The binder, an antibody Fv, covered a surface of a Deinococcus ABM domain-containing protein built from a helical stretch, a proline-containing loop and the strand that follows it. The surface mixed exposed rings with charged side chains. All structures and binding outcomes described here were predicted by computer, and none was measured in a laboratory.

Target sequence: MKYVLYQEFHSQSDVTPDLREMRSTYIQYPECDFGFVLRSVDHPETFILETHWNAHPVEIPPHFACDKYRFWTFEAL

Starting binder, numbered sequentially along each chain: VH: QVQLVQSGAEVAKPGTSVKLSCKASGYTFGTLSAQWVKQRPGQGLEWIGTISLGSGRTGYAQKFQGKATLTADKSSKTVYMHLSSLASEDSAVYYCARYIFELPPVREYWGQGTSVTVSS VL: DIVMTQSHLSMSTSLGDPVSITCKASQDIDGVLAWYQQKPGQSPRRLIYSASTRAIGVPDRFTGSGAGTDFTFTISSVQAEDLAVYYCQQYYSEPLTFGGGTKLEIK

Predicted complex (target, then binder):
């Protein structure tokens, strides 16, 4: 079963370095296949860490200051 | 196995400061974050703030702006909390909690707590 | 700040009975909520995150549900070792905030 963990962060600061560190930690997880750090073109305060998994994902909460945070776990069909 | 070991109990006079520590042991990978939580005797849990071990970035609850300062030493896997201008309301147990990568999954670990007593 | 309200300071139950503890957020936090257990003299332990996901090693009798503003933590069959204070915590927005706690007492 394949899953996608979609973590959404809102920050006025560029949190890309923190998100890249989170991605590097996730890919050390045997169940995590890969991930992407994304920034919204239309809403530059919005960032996504998208990780792809071969088992149910483990959500790691943000470890940096941000305005808002939410997430979704998707089953890949 | 991973353990978070916090520094020993502190007895301090009003107006002074203390520096508490929280060290991860038994695990060789770095940690993603550390958060600190206050608990006064017989009271609930109160979030103080969070530090990113990678970047050193911090976020604090408004109540603790200027009271608490979080720092980290990634090489020793230790985070610190400095409490300034101590007053009686600062008497509490202070916990650190950390997300530490481990195989198989990442877990949230808590230290044993550090008691701070502010007395004249 | 998001206020997390646990309306019951304590609850009593009998061994083997179910119990439910509630938590209400002052604004919509989606499902970005955790439940913590603190046994007497011990550090807190996270049991539930994402409103309904059990942390690793947490027994099946512990469940969480809810979204938006209203959340429930349930122990399906209370055991003696479940004597503790239970806290909800939102991690939707900084500052992170805990509920006031609900002490579970066993008759």
């Amino acid at each position: 079963m394949k899953y996608v963990l979609y973590q959404e962060f809102h920050s006025q600061s560029d949190v890309t370095p923190d998100l890249r560190e989170m991605r590097s930690t996730y890919i050390q997880y045997p169940e995590c296949d890969f991930g992407f750090v994304l920034r919204s073109v239309d809403h530059p305060e919005t960032f996504i860490l998208e990780t792809h998994w071969n088992a149910h994902p483990v959500e790691i909460p943000p470890h940096f200051a941000c305005d808002k945070y939410r997430f979704w776990t998707f089953e890949a069909l | 196995q991973v353990q978070l070991v916090q520094s020993g109990a502190e007895v301090a006079k009003p107006g002074t400061s203390v520096k508490l520590s929280c060290k991860a042991s038994g695990y060789t990978f770095g940690t993603l974050s550390a958060q600190w939580v206050k608990q006064r005797p017989g009271q609930g849990l109160e979030w103080i703030g969070t530090i990113s071990l990678g970047s050193g970035r911090t976020g604090y609850a408004q109540k603790f702006q200027g009271k608490a300062t979080l720092t980290a030493d990634k090489s020793s896997k230790t985070v610190y909390m400095h409490l300034s201008s101590l007053a009686s309301e600062d008497s509490a147990v202070y916990y650190c909690a950390r997300y530490i990568f481990e195989l198989p999954p990442v877990r949230e670990y808590w230290g044993q707590g550090t008691s701070v007593t502010v007395s004249s | 700040d998001i206020v997390m309200t646990q309306s019951h300071l304590s609850m009593s139950t009998s061994l083997g009975d179910p119990v439910s503890i509630t938590c209400k957020a002052s604004q919509d936090i989606d499902g970005v909520l955790a439940w913590y257990q603190q046994k007497p003299g011990q550090s807190p332990r996270r049991l539930i995150y994402s409103a309904s996901t059990r942390a690793i090693g947490v027994p099946d009798r512990f469940t969480g549900s809810g979204a938006g503003t209203d959340f429930t933590f349930t122990i399906s069959s209370v055991q003696a070792e479940d004597l503790a204070v239970y806290y909800c915590q939102q991690y939707y927005s900084e500052p992170l905030t805990f509920g006031g706690g609900t002490k579970l007492e066993i008759k």

The opening step combined heavy-chain F101→L + P105→E with light-chain Y49→I + Y91→H. F101 had packed on target T25, and Y91 on target P61 and Y69, while P105 grazed target Y29 and Y49 grazed target V58 and E59. With these changes in place, predicted binding fell. The variant had no reliable placement on the target. Shrinking three aromatic side chains may have cost packing, but no single change could be blamed.

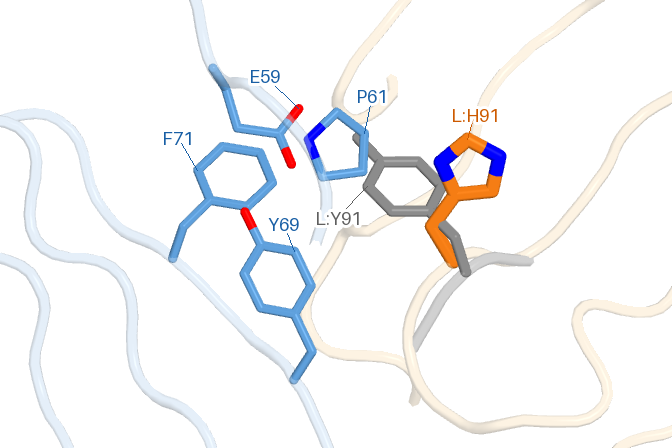
Light-chain Y91→H near target E59, P61, Y69 and F71, with the old side chain gray, the new one orange and target residues blue. Only one of the repeated predictions is pictured each time, with dashes for its possible hydrogen bonds; some don't hold up in repeat predictions, and the text doesn't count them.

Next came heavy-chain P104→L + light-chain E94→W. The proline had brushed target Y29, and the glutamate had rested on target A65. The predicted effect on binding was probably unfavorable. No dependable pose emerged, although a bulky indole might plausibly have crowded the target loop around A65.

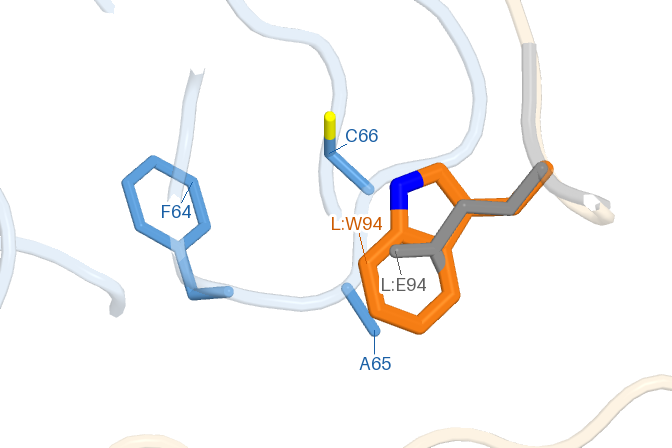
Light-chain E94→W beside target F64, A65 and C66.

Heavy-chain S33→G + S52→D replaced a serine lying against target H63 and another hydrogen-bonded to target D18. With this pair, the binder was expected to bind less tightly, and its position became uncertain. Aspartate would have faced D18 with a like charge, and glycine offered H63 no side chain, so either could have contributed.

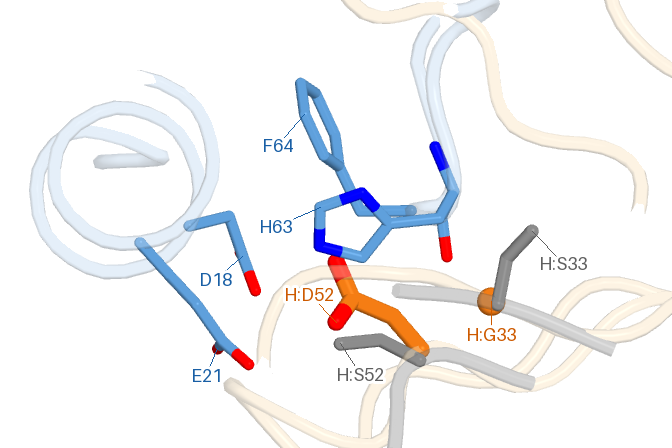
Heavy-chain S52→D + S33→G with target D18, E21, H63 and F64.

The following step joined heavy-chain S33→L + T50→I to light-chain Y91→G + S93→V. S33 and, faintly, T50 had touched target H63. Y91 had lain against target P61 and Y69, and S93 had hydrogen-bonded to the backbone of target D67. In a word, the prediction was worse. The complex could not be modelled with confidence. Losing the tyrosine ring and the serine hydroxyl, or adding bulk near H63, were all possible causes.

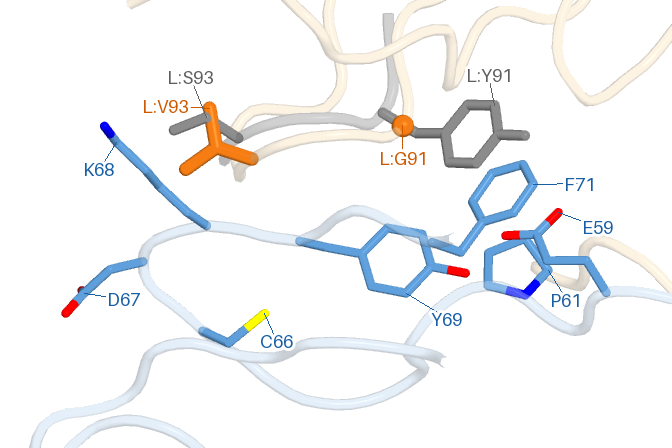
Light-chain Y91→G + S93→V among target E59, P61, D67 and Y69.

Heavy-chain Y99→L + F101→L + P105→E were then tried with light-chain Y92→L. The heavy-chain residues had met target P61, T25 and, lightly, Y29, respectively. Y92 had packed on target K68 and R70 and shared a backbone hydrogen bond with target Y69. With these in place, computed binding dropped, leaving no trustworthy pose. Aromatic faces stack well on proline, so the loss of Y99 was one suspect among several. The starting design remained the running best.

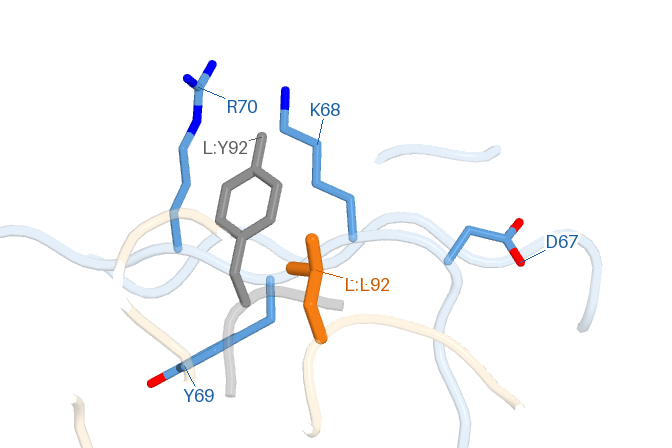
Light-chain Y92→L along target D67, K68, Y69 and R70.

Light-chain G31→K altered a CDR-L1 glycine that had made no lasting contact with the target. The computed verdict on binding was strongly favorable, and the variant became the running best. The lysine packed on target F71. Its long hydrocarbon stem and terminal charge both suit an aromatic face, which may explain the gain, though replacing glycine could also have steadied the loop.

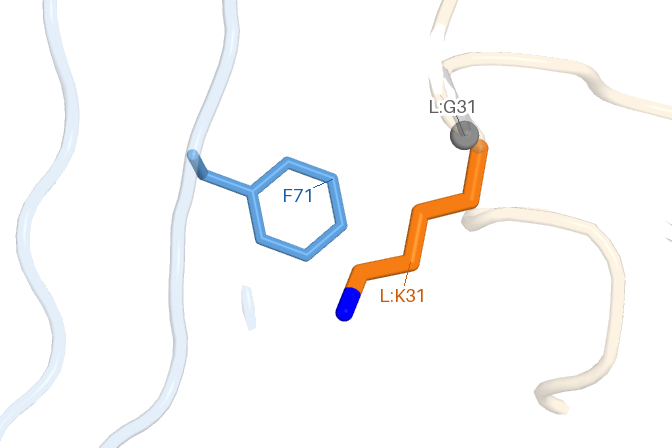
Light-chain G31→K next to target F71.

On that background, heavy-chain L32→F + F101→A were combined with light-chain K31→S + Y49→H. L32 had skimmed target H63, F101 had covered target T25 and Q28, K31 had lain on target F71, and Y49 had grazed target V58 and E59. The binder was expected to bind much less tightly. No convincing pose was found. Short side chains at heavy-chain 101 and light-chain 31 presumably gave up packing at separate patches.

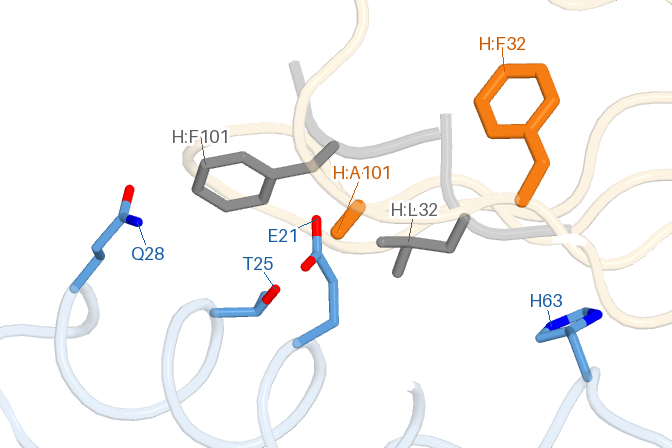
Heavy-chain F101→A + L32→F with target E21, T25, Q28 and H63.

Heavy-chain R57→Y + light-chain Y91→R followed. In the running best, R57 packed on target S13 and A65, while Y91 hydrogen-bonded to target E59 and packed on target P61 and Y69. The prediction, put briefly, was far worse, with no settled binding arrangement. Arginine might have paired with E59, but was probably a poor substitute for a ring against P61 and Y69. The part played by R57→Y could not be separated.

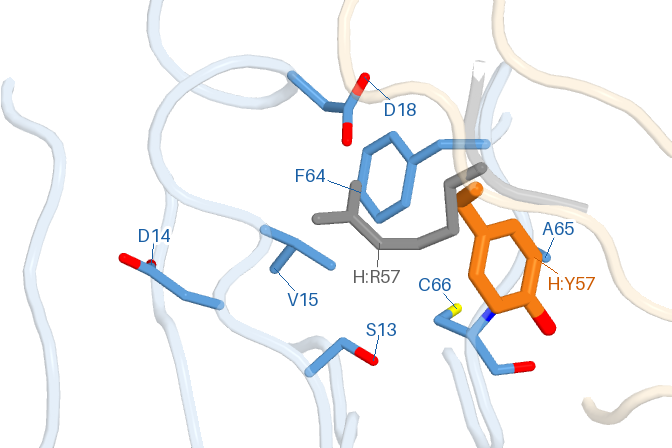
Heavy-chain R57→Y near target S13, V15, D18 and A65.

Heavy-chain P105→F changed a CDR-H3 proline that had only brushed target Y29. With it in place, predicted binding declined. The phenylalanine touched Y29 just as faintly, so the larger ring gained no packing, and the contacts did not explain the decline.

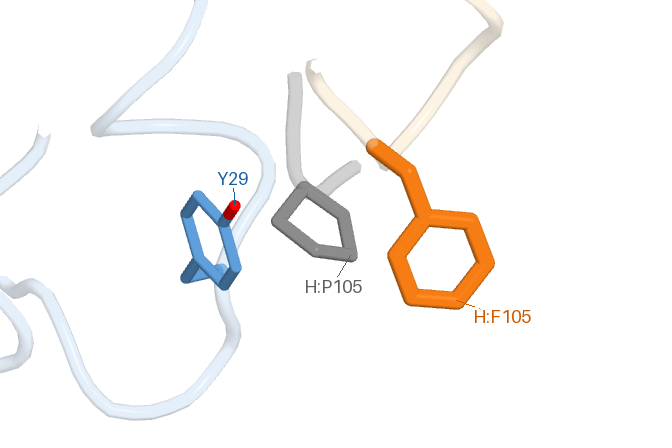
Heavy-chain P105→F beside target Y29.

Light-chain Y91→P, made alone, replaced the tyrosine that engaged target E59, P61 and Y69. Its predicted effect on binding was strongly unfavorable, and the binder lost any well-defined position. Proline lacked both ring reach and hydroxyl, and may also have distorted CDR-L3. Together with the histidine, glycine and arginine variants, this suggested that the site preferred tyrosine's particular shape and chemistry.

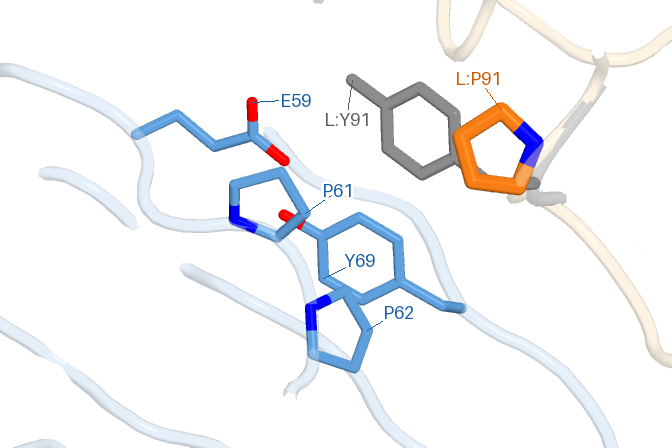
Light-chain Y91→P with target E59, P61, P62 and Y69.

Heavy-chain T50→I + light-chain K31→E changed a threonine at the fringe of target H63 and the lysine on target F71. With both, the binder was expected to bind far more weakly. No pose could be trusted. A carboxylate is a poor partner for an aromatic face, but T50→I had also appeared in an earlier losing variant and could have shared the blame.

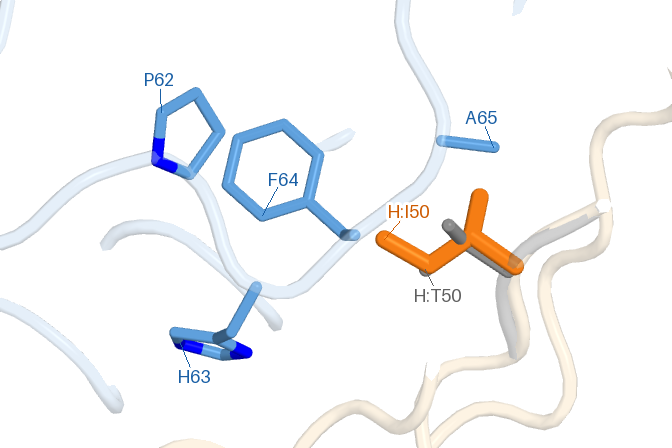
Heavy-chain T50→I near target P62, H63, F64 and A65.

The next step was heavy-chain G54→V + light-chain E94→S. G54 had scarcely reached target E21. E94 had packed on target A65 and C66, hydrogen-bonded to the C66 backbone, and made a backbone-to-backbone bond with target D67. Summed up, the prediction was far better, and this became the running best. Valine packed on target D18 and E21. Serine kept only the backbone bond to D67, and heavy-chain S52 lost its packing on target F64. Filling space beside the helix may have helped, as may removing a negative charge near D67, but neither change was tested alone.

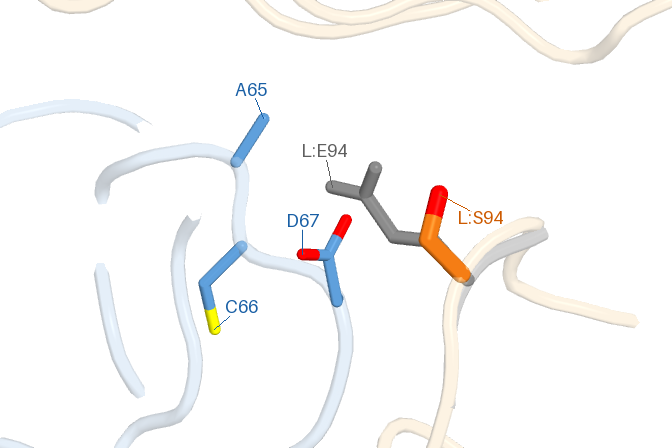
Light-chain E94→S beside target A65, C66 and D67.

Heavy-chain T31→D + P104→L + P105→I were then joined with light-chain D30→G. T31 had made no steady contact, P104 had packed on target Y29, P105 had grazed it, and D30 had grazed target R70. With these in place, predicted binding rose, and all four were carried forward. L104 packed on target Q28 and I105 still brushed Y29, while heavy-chain D31 and light-chain G30 made no steady contact. Light-chain Y91 gained packing on target E59, but heavy-chain V54 lost target D18 and light-chain K31 lost target F71. Releasing two prolines may have let CDR-H3 settle differently against the helix, though the credit belonged to the set.

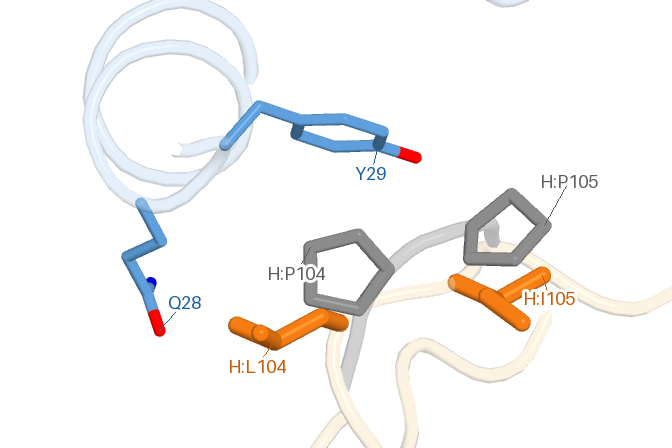
Heavy-chain P104→L + P105→I with target Q28 and Y29.

Heavy-chain T28→V + F101→L changed a threonine that made no regular contact and the ring covering target T25 and Q28. The computed call on binding was about neutral, so the running best stood. V28 stayed clear of the target, and L101 kept T25 but not Q28. Heavy-chain L104 gained a backbone hydrogen bond to target Y29, and light-chain Y91 reached target P62, perhaps offsetting the loss. Leucine thus seemed adequate at 101 in this setting.

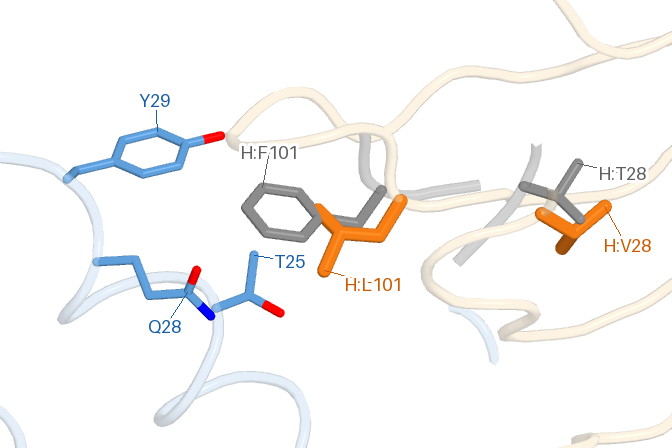
Heavy-chain F101→L + T28→V with target T25, Q28 and Y29.

Light-chain Y49→F + Y92→D replaced a tyrosine packed on target P61 and another that packed on target R70 and bonded through its backbone to target Y69. The binder was expected to bind about as tightly, and the pair was not kept. F49 packed on target V58 and P61. D92 retained the old contacts and added salt bridges to target K68 and R70. Light-chain D28 also gained a backbone hydrogen bond to R70, and the extra L104 and Y91 contacts reappeared. Exposed salt bridges often barely repay the cost of shedding water, which may be why no gain followed.

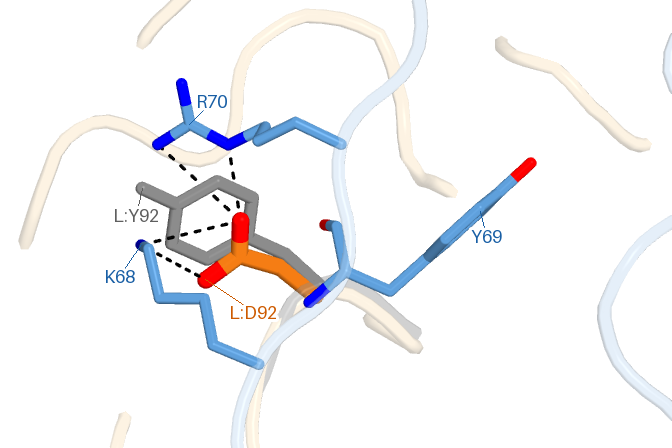
Light-chain Y92→D against target K68, Y69 and R70.

The best design overall carried heavy-chain T31→D + G54→V + P104→L + P105→I and light-chain D30→G + G31→K + E94→S. It had a confidently modelled interface and was predicted to bind far better than the start.

Final binder: VH: QVQLVQSGAEVAKPGTSVKLSCKASGYTFGDLSAQWVKQRPGQGLEWIGTISLVSGRTGYAQKFQGKATLTADKSSKTVYMHLSSLASEDSAVYYCARYIFELLIVREYWGQGTSVTVSS VL: DIVMTQSHLSMSTSLGDPVSITCKASQDIGKVLAWYQQKPGQSPRRLIYSASTRAIGVPDRFTGSGAGTDFTFTISSVQAEDLAVYYCQQYYSSPLTFGGGTKLEIK

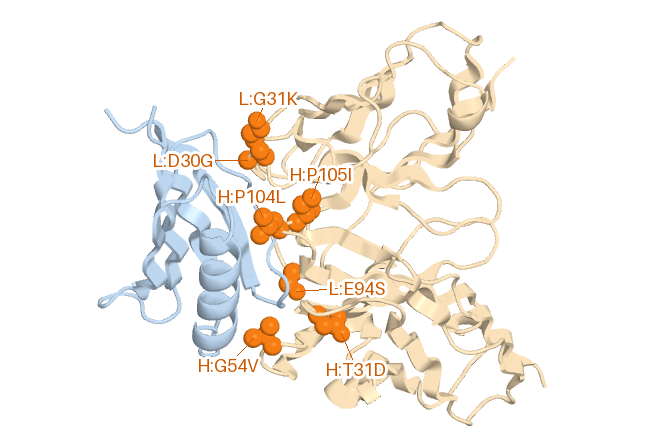
The whole final complex, with the target pale blue, the binder pale orange and side chains that differ from the start as orange spheres.

The predictions favored aromatic packing on the target's central loop, with light-chain Y91 against target E59, P61 and Y69, and heavy-chain Y99 against target P61 and H63. On the helical side, they favored small hydroxyl side chains at heavy-chain 52 and 55 for target D18, valine at 54 beside target E21, and phenylalanine or leucine at 101 on target T25. Heavy-chain S33 on target H63 and R57 near target S13 were retained throughout. The target strand was held by light-chain V32 and by backbone bonds from light-chain 92 and 94, with tyrosine or aspartate tolerated at 92 and serine preferred at 94. Lysine was favored at light-chain 31, although its F71 contact did not persist. The clearest changes to avoid were proline at light-chain 91 and phenylalanine at heavy-chain 105. On evidence from combined changes only, the predictions also argued against other replacements of Y91, an acid facing target D18 or F71, and added bulk at heavy-chain 33 or 50 and light-chain 94.